# A minibinder against a DUF4375 domain

This site asks a binder to cover exposed hydrophobic side chains while also satisfying the amides, acids and arginines around them. Burying the first kind pays, but burying the second without a partner costs energy. The target is a DUF4375 domain-containing protein from a Gammaproteobacteria bacterium, and the binder is an 82-residue helical minibinder.

Target sequence: MCAGGAFPATVGGRSKSSLAGKETPVDAALARALVEALQAEVNNGGFEQFFFNSAGDRTRETIEALSAIGAPHTASIVGRAAAKFPGGLPPEDRFARQRLLLDRVSPDSDAFSEEDAAFLEHREDLEALVSKYAG

Starting binder: DPEAFARSAFRFLVRSIGPGNLGEFVEDYLERARTDPEARAVLALVVEALLEYMDEHPGDFDPDDLRRMKEILEEARAALAR

All structures and binding changes here are computational predictions, not experimental observations. Each round alters the working design, the best binder so far, and is judged against it.

## Helices 1 and 2 across the site

Round 1 changes glutamate 24 to leucine, phenylalanine 25 to glutamine and tyrosine 29 to glutamate, and its predicted effect is to reduce binding sharply. All lie in binder helix 2. In the working design, Glu24 hydrogen-bonds to target Ser54, Phe25 rests on target Phe52, and Tyr29 meets target Phe95 and Gln98. The variant has no reliable placement, plausibly because it trades away both aromatic rings and a hydrogen-bonding group.

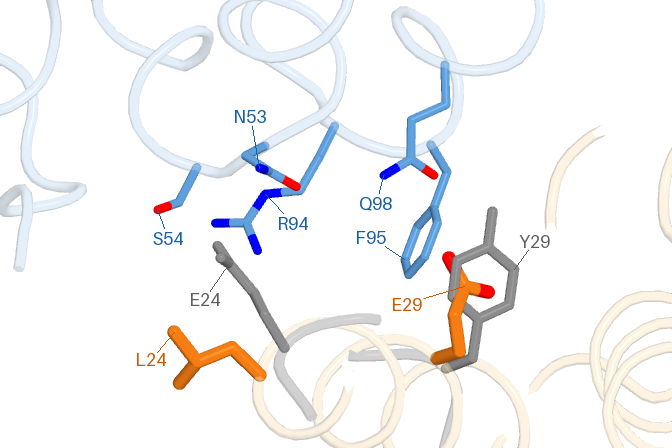
Glutamate 24 to leucine and tyrosine 29 to glutamate, overlaid on the earlier pose near target Ser54, Phe95 and Gln98, with old side chains gray, new ones orange and target residues blue. In every panel, a dashed line is a polar contact in that particular model; the text goes by what most predictions agree on, which may be fewer bonds.

Round 2 takes phenylalanine 5 to alanine, phenylalanine 12 to methionine and tyrosine 29 to valine. Computed scoring places it far below the working design. On helix 1, Phe5 ordinarily covers target Gln98, Arg99 and Leu102, while Phe12 covers Glu48, Gln49, Phe52 and Leu102. No dependable pose emerges, and the loss cannot be pinned on any one ring.

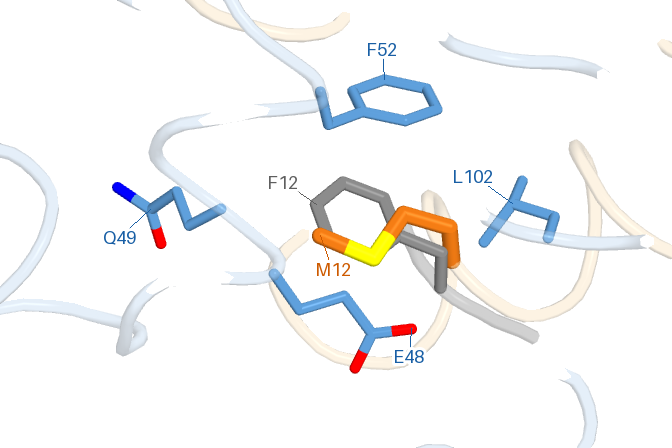
Phenylalanine 12 to methionine, with target Glu48, Gln49, Phe52 and Leu102.

With serine 8 to threonine, the round 3 binder is expected to bind much less avidly than the working design. Either residue touches target Leu102 from helix 1. Binder Ala9 gains contact with target Phe52, but Arg15 loses its links to target Glu48 and Ser109, and Asn21 its hydrogen bond to target Asn53. The added methyl may nudge the helix out of register.

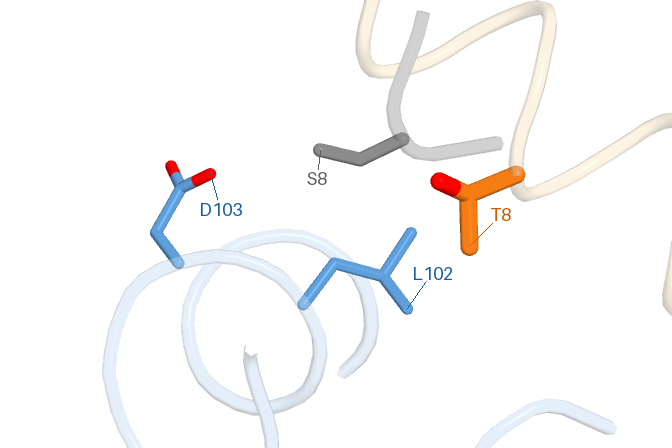
Serine 8 to threonine, with target Leu102 and Asp103.

In round 4, the model says tyrosine 29 to tryptophan weakens the interface. Tryptophan keeps both the packing on target Phe95 and the hydrogen bond to Gln98, so the contacts do not explain the decline. Tyrosine may simply present its ring and donor at better angles.

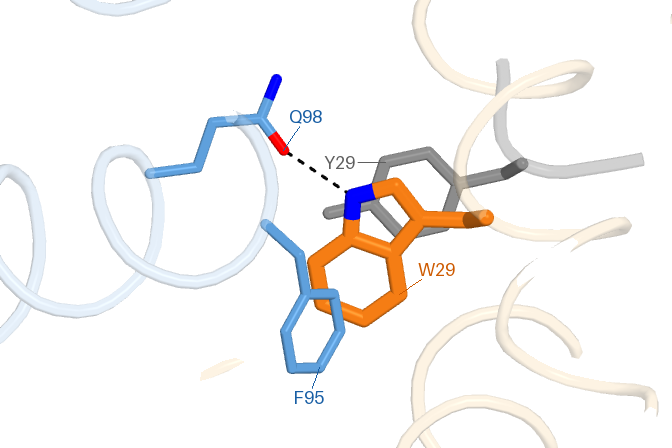
Tyrosine 29 to tryptophan, with target Phe95 and Gln98.

Round 5 combines serine 8 to valine, aspartate 28 to histidine and tyrosine 29 to tryptophan, which cuts predicted binding severely. The model cannot settle on a pose. Asp28, on helix 2, normally forms a salt bridge with target Arg94, which histidine is ill suited to replace, though the other substitutions may share the cost.

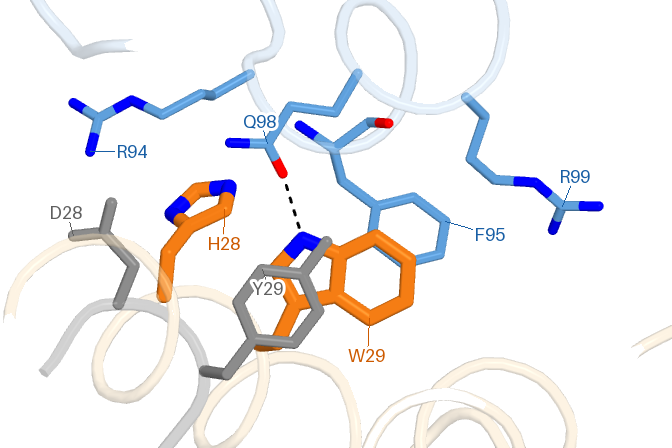
Aspartate 28 to histidine and tyrosine 29 to tryptophan, with target Arg94, Phe95, Gln98 and Arg99.

Round 6, glutamate 24 to proline with tyrosine 29 to glutamine, ranks far beneath the working design in predicted binding. Its placement is uncertain. Proline cannot reproduce the hydrogen bonds to target Ser54 and may distort helix 2, while glutamine offers target Phe95 no ring.

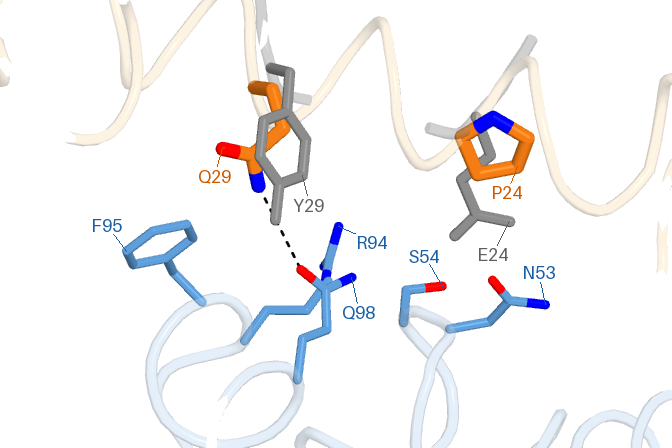
Glutamate 24 to proline and tyrosine 29 to glutamine, with target Asn53, Ser54, Phe95 and Gln98.

## Along helix 1

Round 7 pairs phenylalanine 5 to leucine with glutamate 24 to leucine, and the binder is predicted to hold the target far less avidly. Again there is no trustworthy pose. Leucine keeps position 5 hydrophobic but lacks a flat face for target Gln98 and Arg99, and at position 24 it cannot hydrogen-bond to target Ser54.

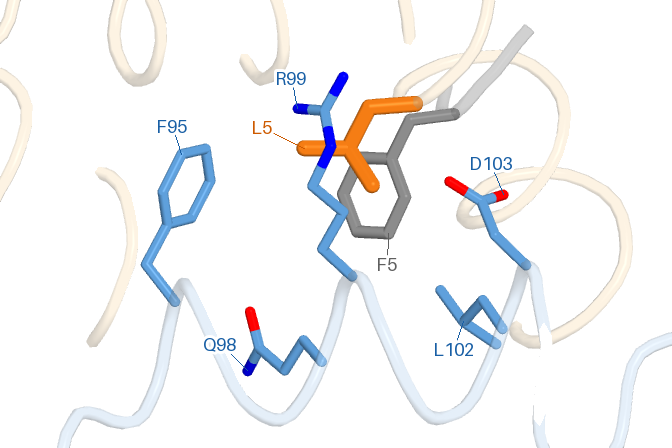
Phenylalanine 5 to leucine, with target Phe95, Gln98, Arg99 and Leu102.

For round 8, the model says phenylalanine 5 to glutamate greatly weakens the interface. This substitution alone leaves the binder without a convincing placement. An acid might seem a natural partner for target Arg99, but every replacement tried here suggests that the patch prefers a broad, nonpolar ring.

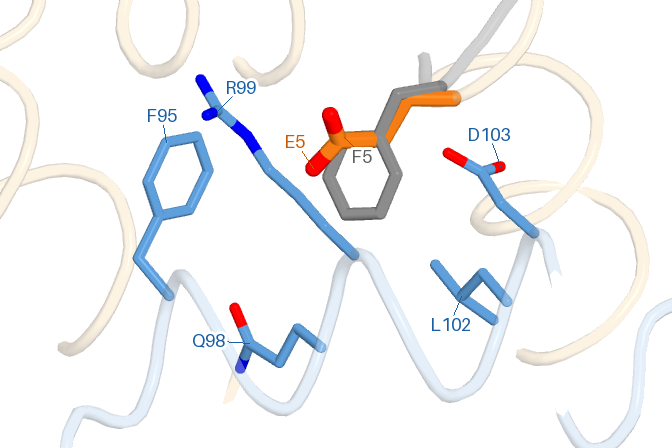
Phenylalanine 5 to glutamate, with target Phe95, Gln98, Arg99 and Leu102.

Round 9 changes arginine 15 to valine, and predicted binding drops steeply. The arginine forms a salt bridge with target Glu48 and a hydrogen bond with Ser109, whereas the short, nonpolar valine makes no lasting contact. Binder Asn21 and Glu24 also lose hydrogen bonds, to target Asn53 and the Ser54 backbone respectively, suggesting that the disturbance spreads to helix 2.

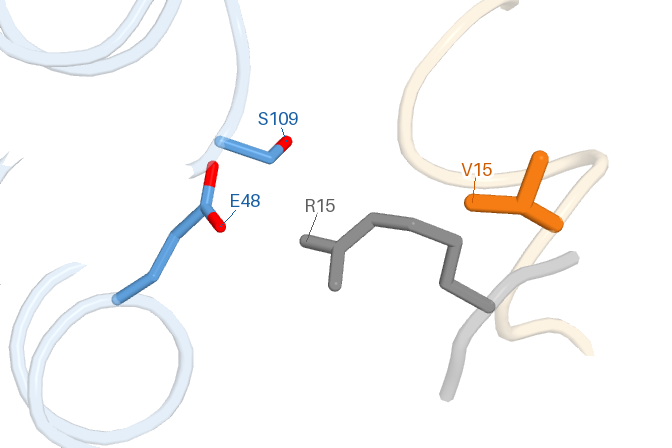
Arginine 15 to valine, with target Glu48 and Ser109.

Round 10 brings alanine 9 to arginine and aspartate 28 to glutamate, and computed scoring puts it far behind the working design. No clear pose results. Ala9 only grazes target Leu102, so arginine would bring a charge into hydrophobic surroundings. Glutamate keeps the charge facing target Arg94 but changes its reach, and either substitution could be responsible.

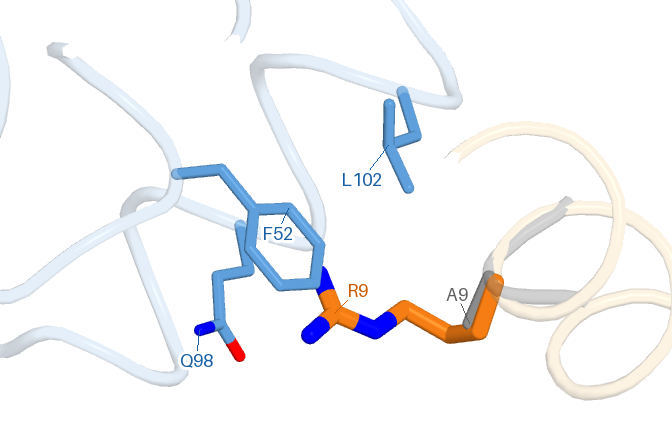
Alanine 9 to arginine, overlaid on the earlier pose, with target Phe52, Gln98 and Leu102.

The round 11 binder, with arginine 7 to glutamate, is expected to bind more avidly than the working design. Neither side chain holds a contact with the target, so the interface offers no direct explanation. An acid early in helix 1 may stabilize the helix or improve long-range electrostatics. Glu7 is carried forward.

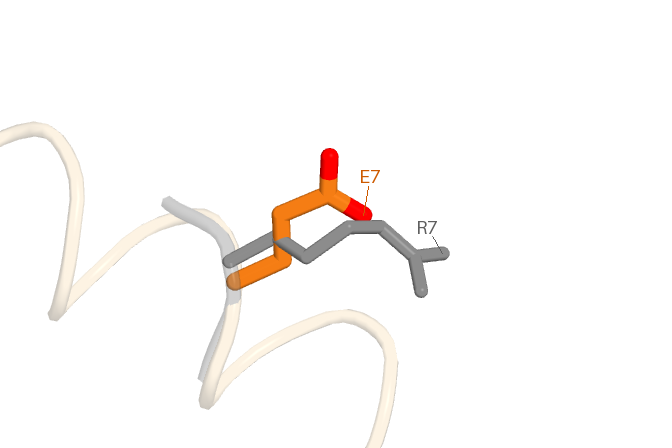
Arginine 7 to glutamate, with no target residue close enough to draw.

In round 12, the model finds that phenylalanine 12 to serine weakens the interface drastically. Serine hydrogen-bonds to target Glu48 and still touches Phe52, but gives up Gln49 and Leu102. Binder Asn21 and Glu24 also lose contacts with target Asn53. A new hydrogen bond apparently cannot make up for so much lost nonpolar surface.

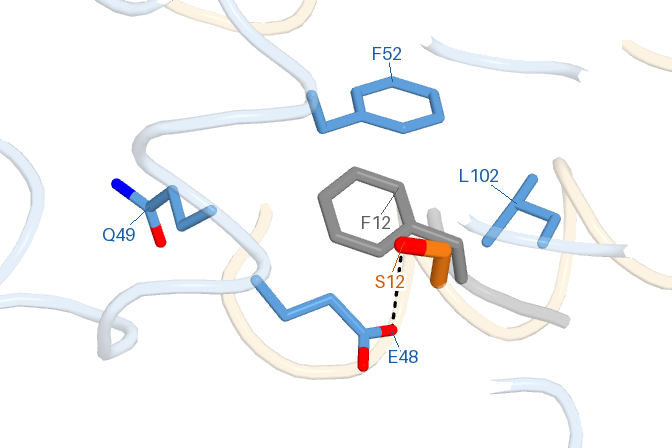
Phenylalanine 12 to serine, with target Glu48, Gln49, Phe52 and Leu102.

## Helix 1, the loops and the outer surface

Round 13 makes alanine 9 to leucine, isoleucine 17 to glycine and glycine 18 to lysine, which together boost predicted binding greatly. Leu9 reaches both target Phe52 and Leu102, and binder Leu13 now meets Phe52 too. In the loop after helix 1, Lys18 lies against target Asn44 and hydrogen-bonds to its side chain and backbone, where glycine had no stable contact. Gly17, like the isoleucine before it, stays off the target.

Binder Phe5 loses target Leu102 and Phe12 loses target Gln49, but fuller hydrophobic packing and a new polar anchor plausibly outweigh this. The credit cannot be divided, and all three substitutions enter the working design.

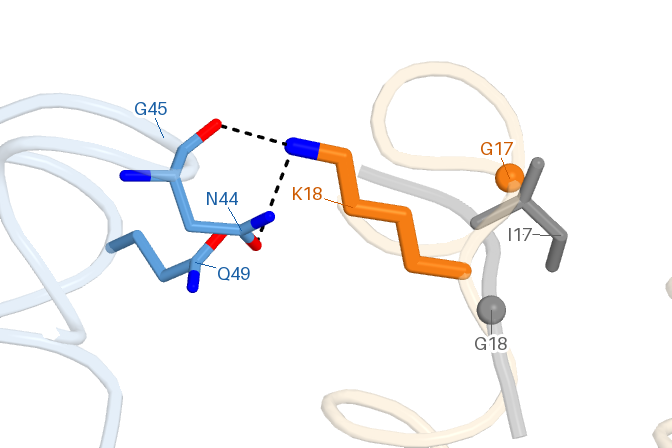
Isoleucine 17 to glycine and glycine 18 to lysine, with target Asn44, Gly45 and Gln49.

Round 14 takes serine 8 to tryptophan, leucine 9 to valine and lysine 18 to glutamine. Computed scoring places it below the working design. Trp8 spreads over target Glu48, Phe52, Leu101, Leu102 and Pro107 and bonds to nearby backbone, but forfeits the hydrogen bond that Ser8 now makes to target Asp103. Val9 no longer reaches Leu102, and Gln18 merely brushes Asn44. Binder Phe5 and Phe12 exchange some partners, and Leu13 leaves target Phe52. The broad tryptophan footprint does not appear to offset these losses.

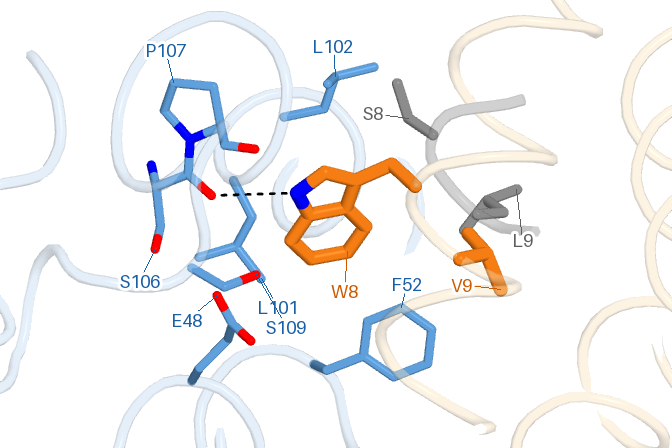
Serine 8 to tryptophan and leucine 9 to valine, with target Glu48, Phe52, Leu101, Leu102 and Pro107.

With aspartate 60 to glutamate and lysine 70 to arginine, the round 15 binder is predicted to bind about as avidly as the working design. These positions, in a loop and in helix 4, do not engage the target before or after, and both keep their charge. Neither substitution is adopted.

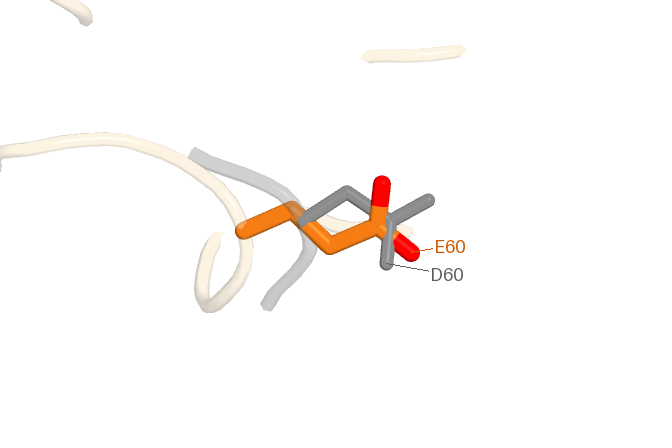
Aspartate 60 to glutamate, with no target residue within drawing range.

## Around target Phe52, Asn53 and Asn44

For round 16, the model says leucine 13 to methionine with asparagine 21 to glycine weakens the interface considerably. Met13 preserves helix 1's contact with target Phe52. Glycine, however, removes the hydrogen bonds from position 21 in helix 2 to target Gln49 and Asn53. Binder Lys18 also loses its bond to the target Asn44 backbone, and Glu24 its packing on Asn53. The missing side chain is the likelier cause, though it is not tested alone.

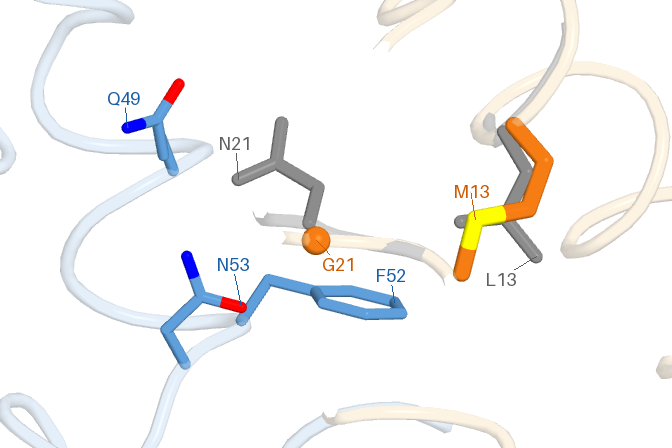
Leucine 13 to methionine and asparagine 21 to glycine, with target Gln49, Phe52 and Asn53.

Round 17 changes asparagine 21 to threonine and leucine 73 to alanine, raising predicted binding. Thr21 gives up target Gln49 but retains a hydrogen bond to Asn53 and packs against both Asn53 and Phe52. A hydroxyl beside a methyl seems to suit this border between polar and aromatic surface. Position 73, in helix 4, stays clear of the target, although an indirect contribution is possible. Both substitutions are kept.

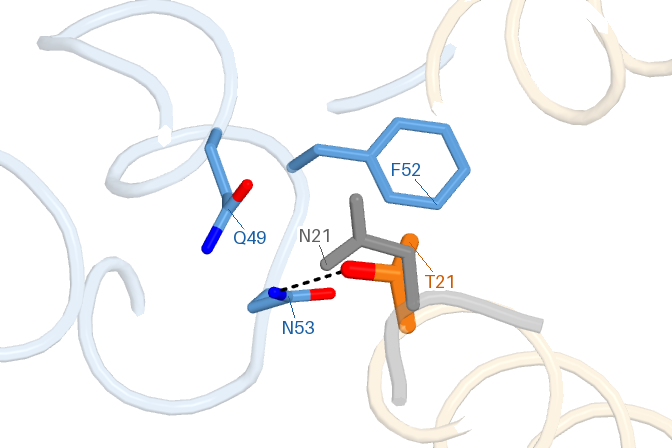
Asparagine 21 to threonine, with target Gln49, Phe52 and Asn53.

Round 18, serine 8 to isoleucine with lysine 18 to threonine, ranks below the working design in predicted binding. Ile8 still touches target Leu102 but cannot hydrogen-bond to Asp103. Thr18 only skims target Asn44 and Gln49, both of which lysine hydrogen-bonds, so it is probably too short.

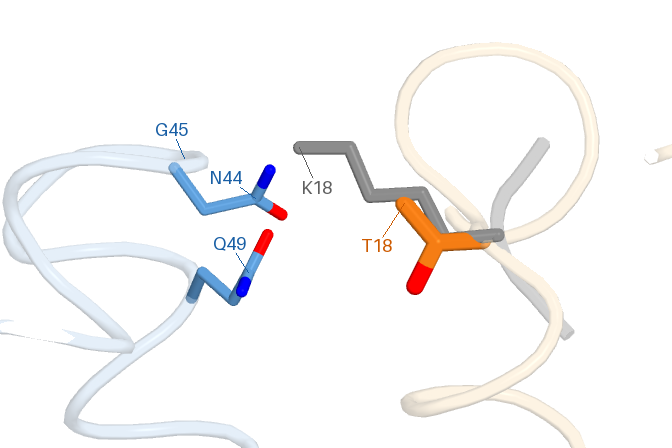
Lysine 18 to threonine, with target Asn44, Gly45 and Gln49.

## The whole interface

The best design comes from round 17 and carries Glu7, Leu9, Gly17, Lys18, Thr21 and Ala73. It is predicted to bind far better than the starting binder, with a confidently modelled interface.

Final binder: DPEAFAESLFRFLVRSGKPGTLGEFVEDYLERARTDPEARAVLALVVEALLEYMDEHPGDFDPDDLRRMKEIAEEARAALAR

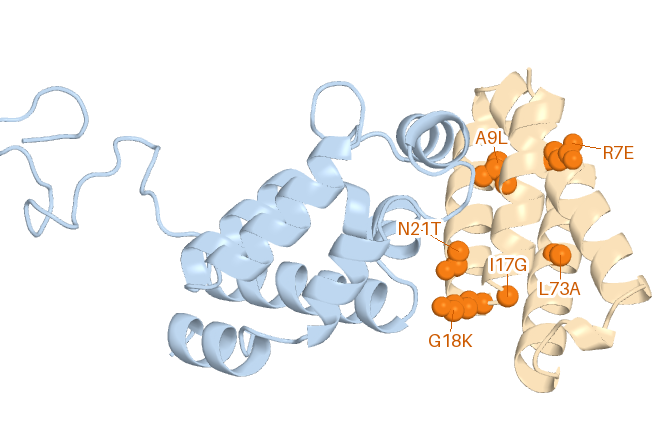
The final complex, with the target pale blue, the binder pale orange and side chains that differ from the start as orange spheres.

The predictions favor a hydrophobic center, with binder Leu9, Phe12, Leu13 and Phe25 around target Phe52, and Leu9 and Phe12 also covering Leu102. Target Phe95 and Gln98 are best served by binder Phe5 and Tyr29.

At the rim, they favor polar groups of suitable reach: binder Ser8 for target Asp103, Lys18 for Asn44 and Gln49, Thr21 for Asn53, and Glu24 for Ser54, despite the nearby like charge of target Glu41. Binder Arg32 and Glu38 form salt bridges with target Asp93 and Arg99, though neither is varied. Asp28 rests on target Arg94, and Glu7 helps without touching the target. Arg15 seems worth keeping, even though its early contacts are absent from the final interface.

The predictions disfavor replacing the aromatics at positions 5, 12 and 29, enlarging Ser8, shortening Lys18 or stripping the side chain from position 21. Several of these warnings rest on combined substitutions, and the firmest are those tested alone, at Phe5, Ser8, Phe12, Arg15 and Tyr29.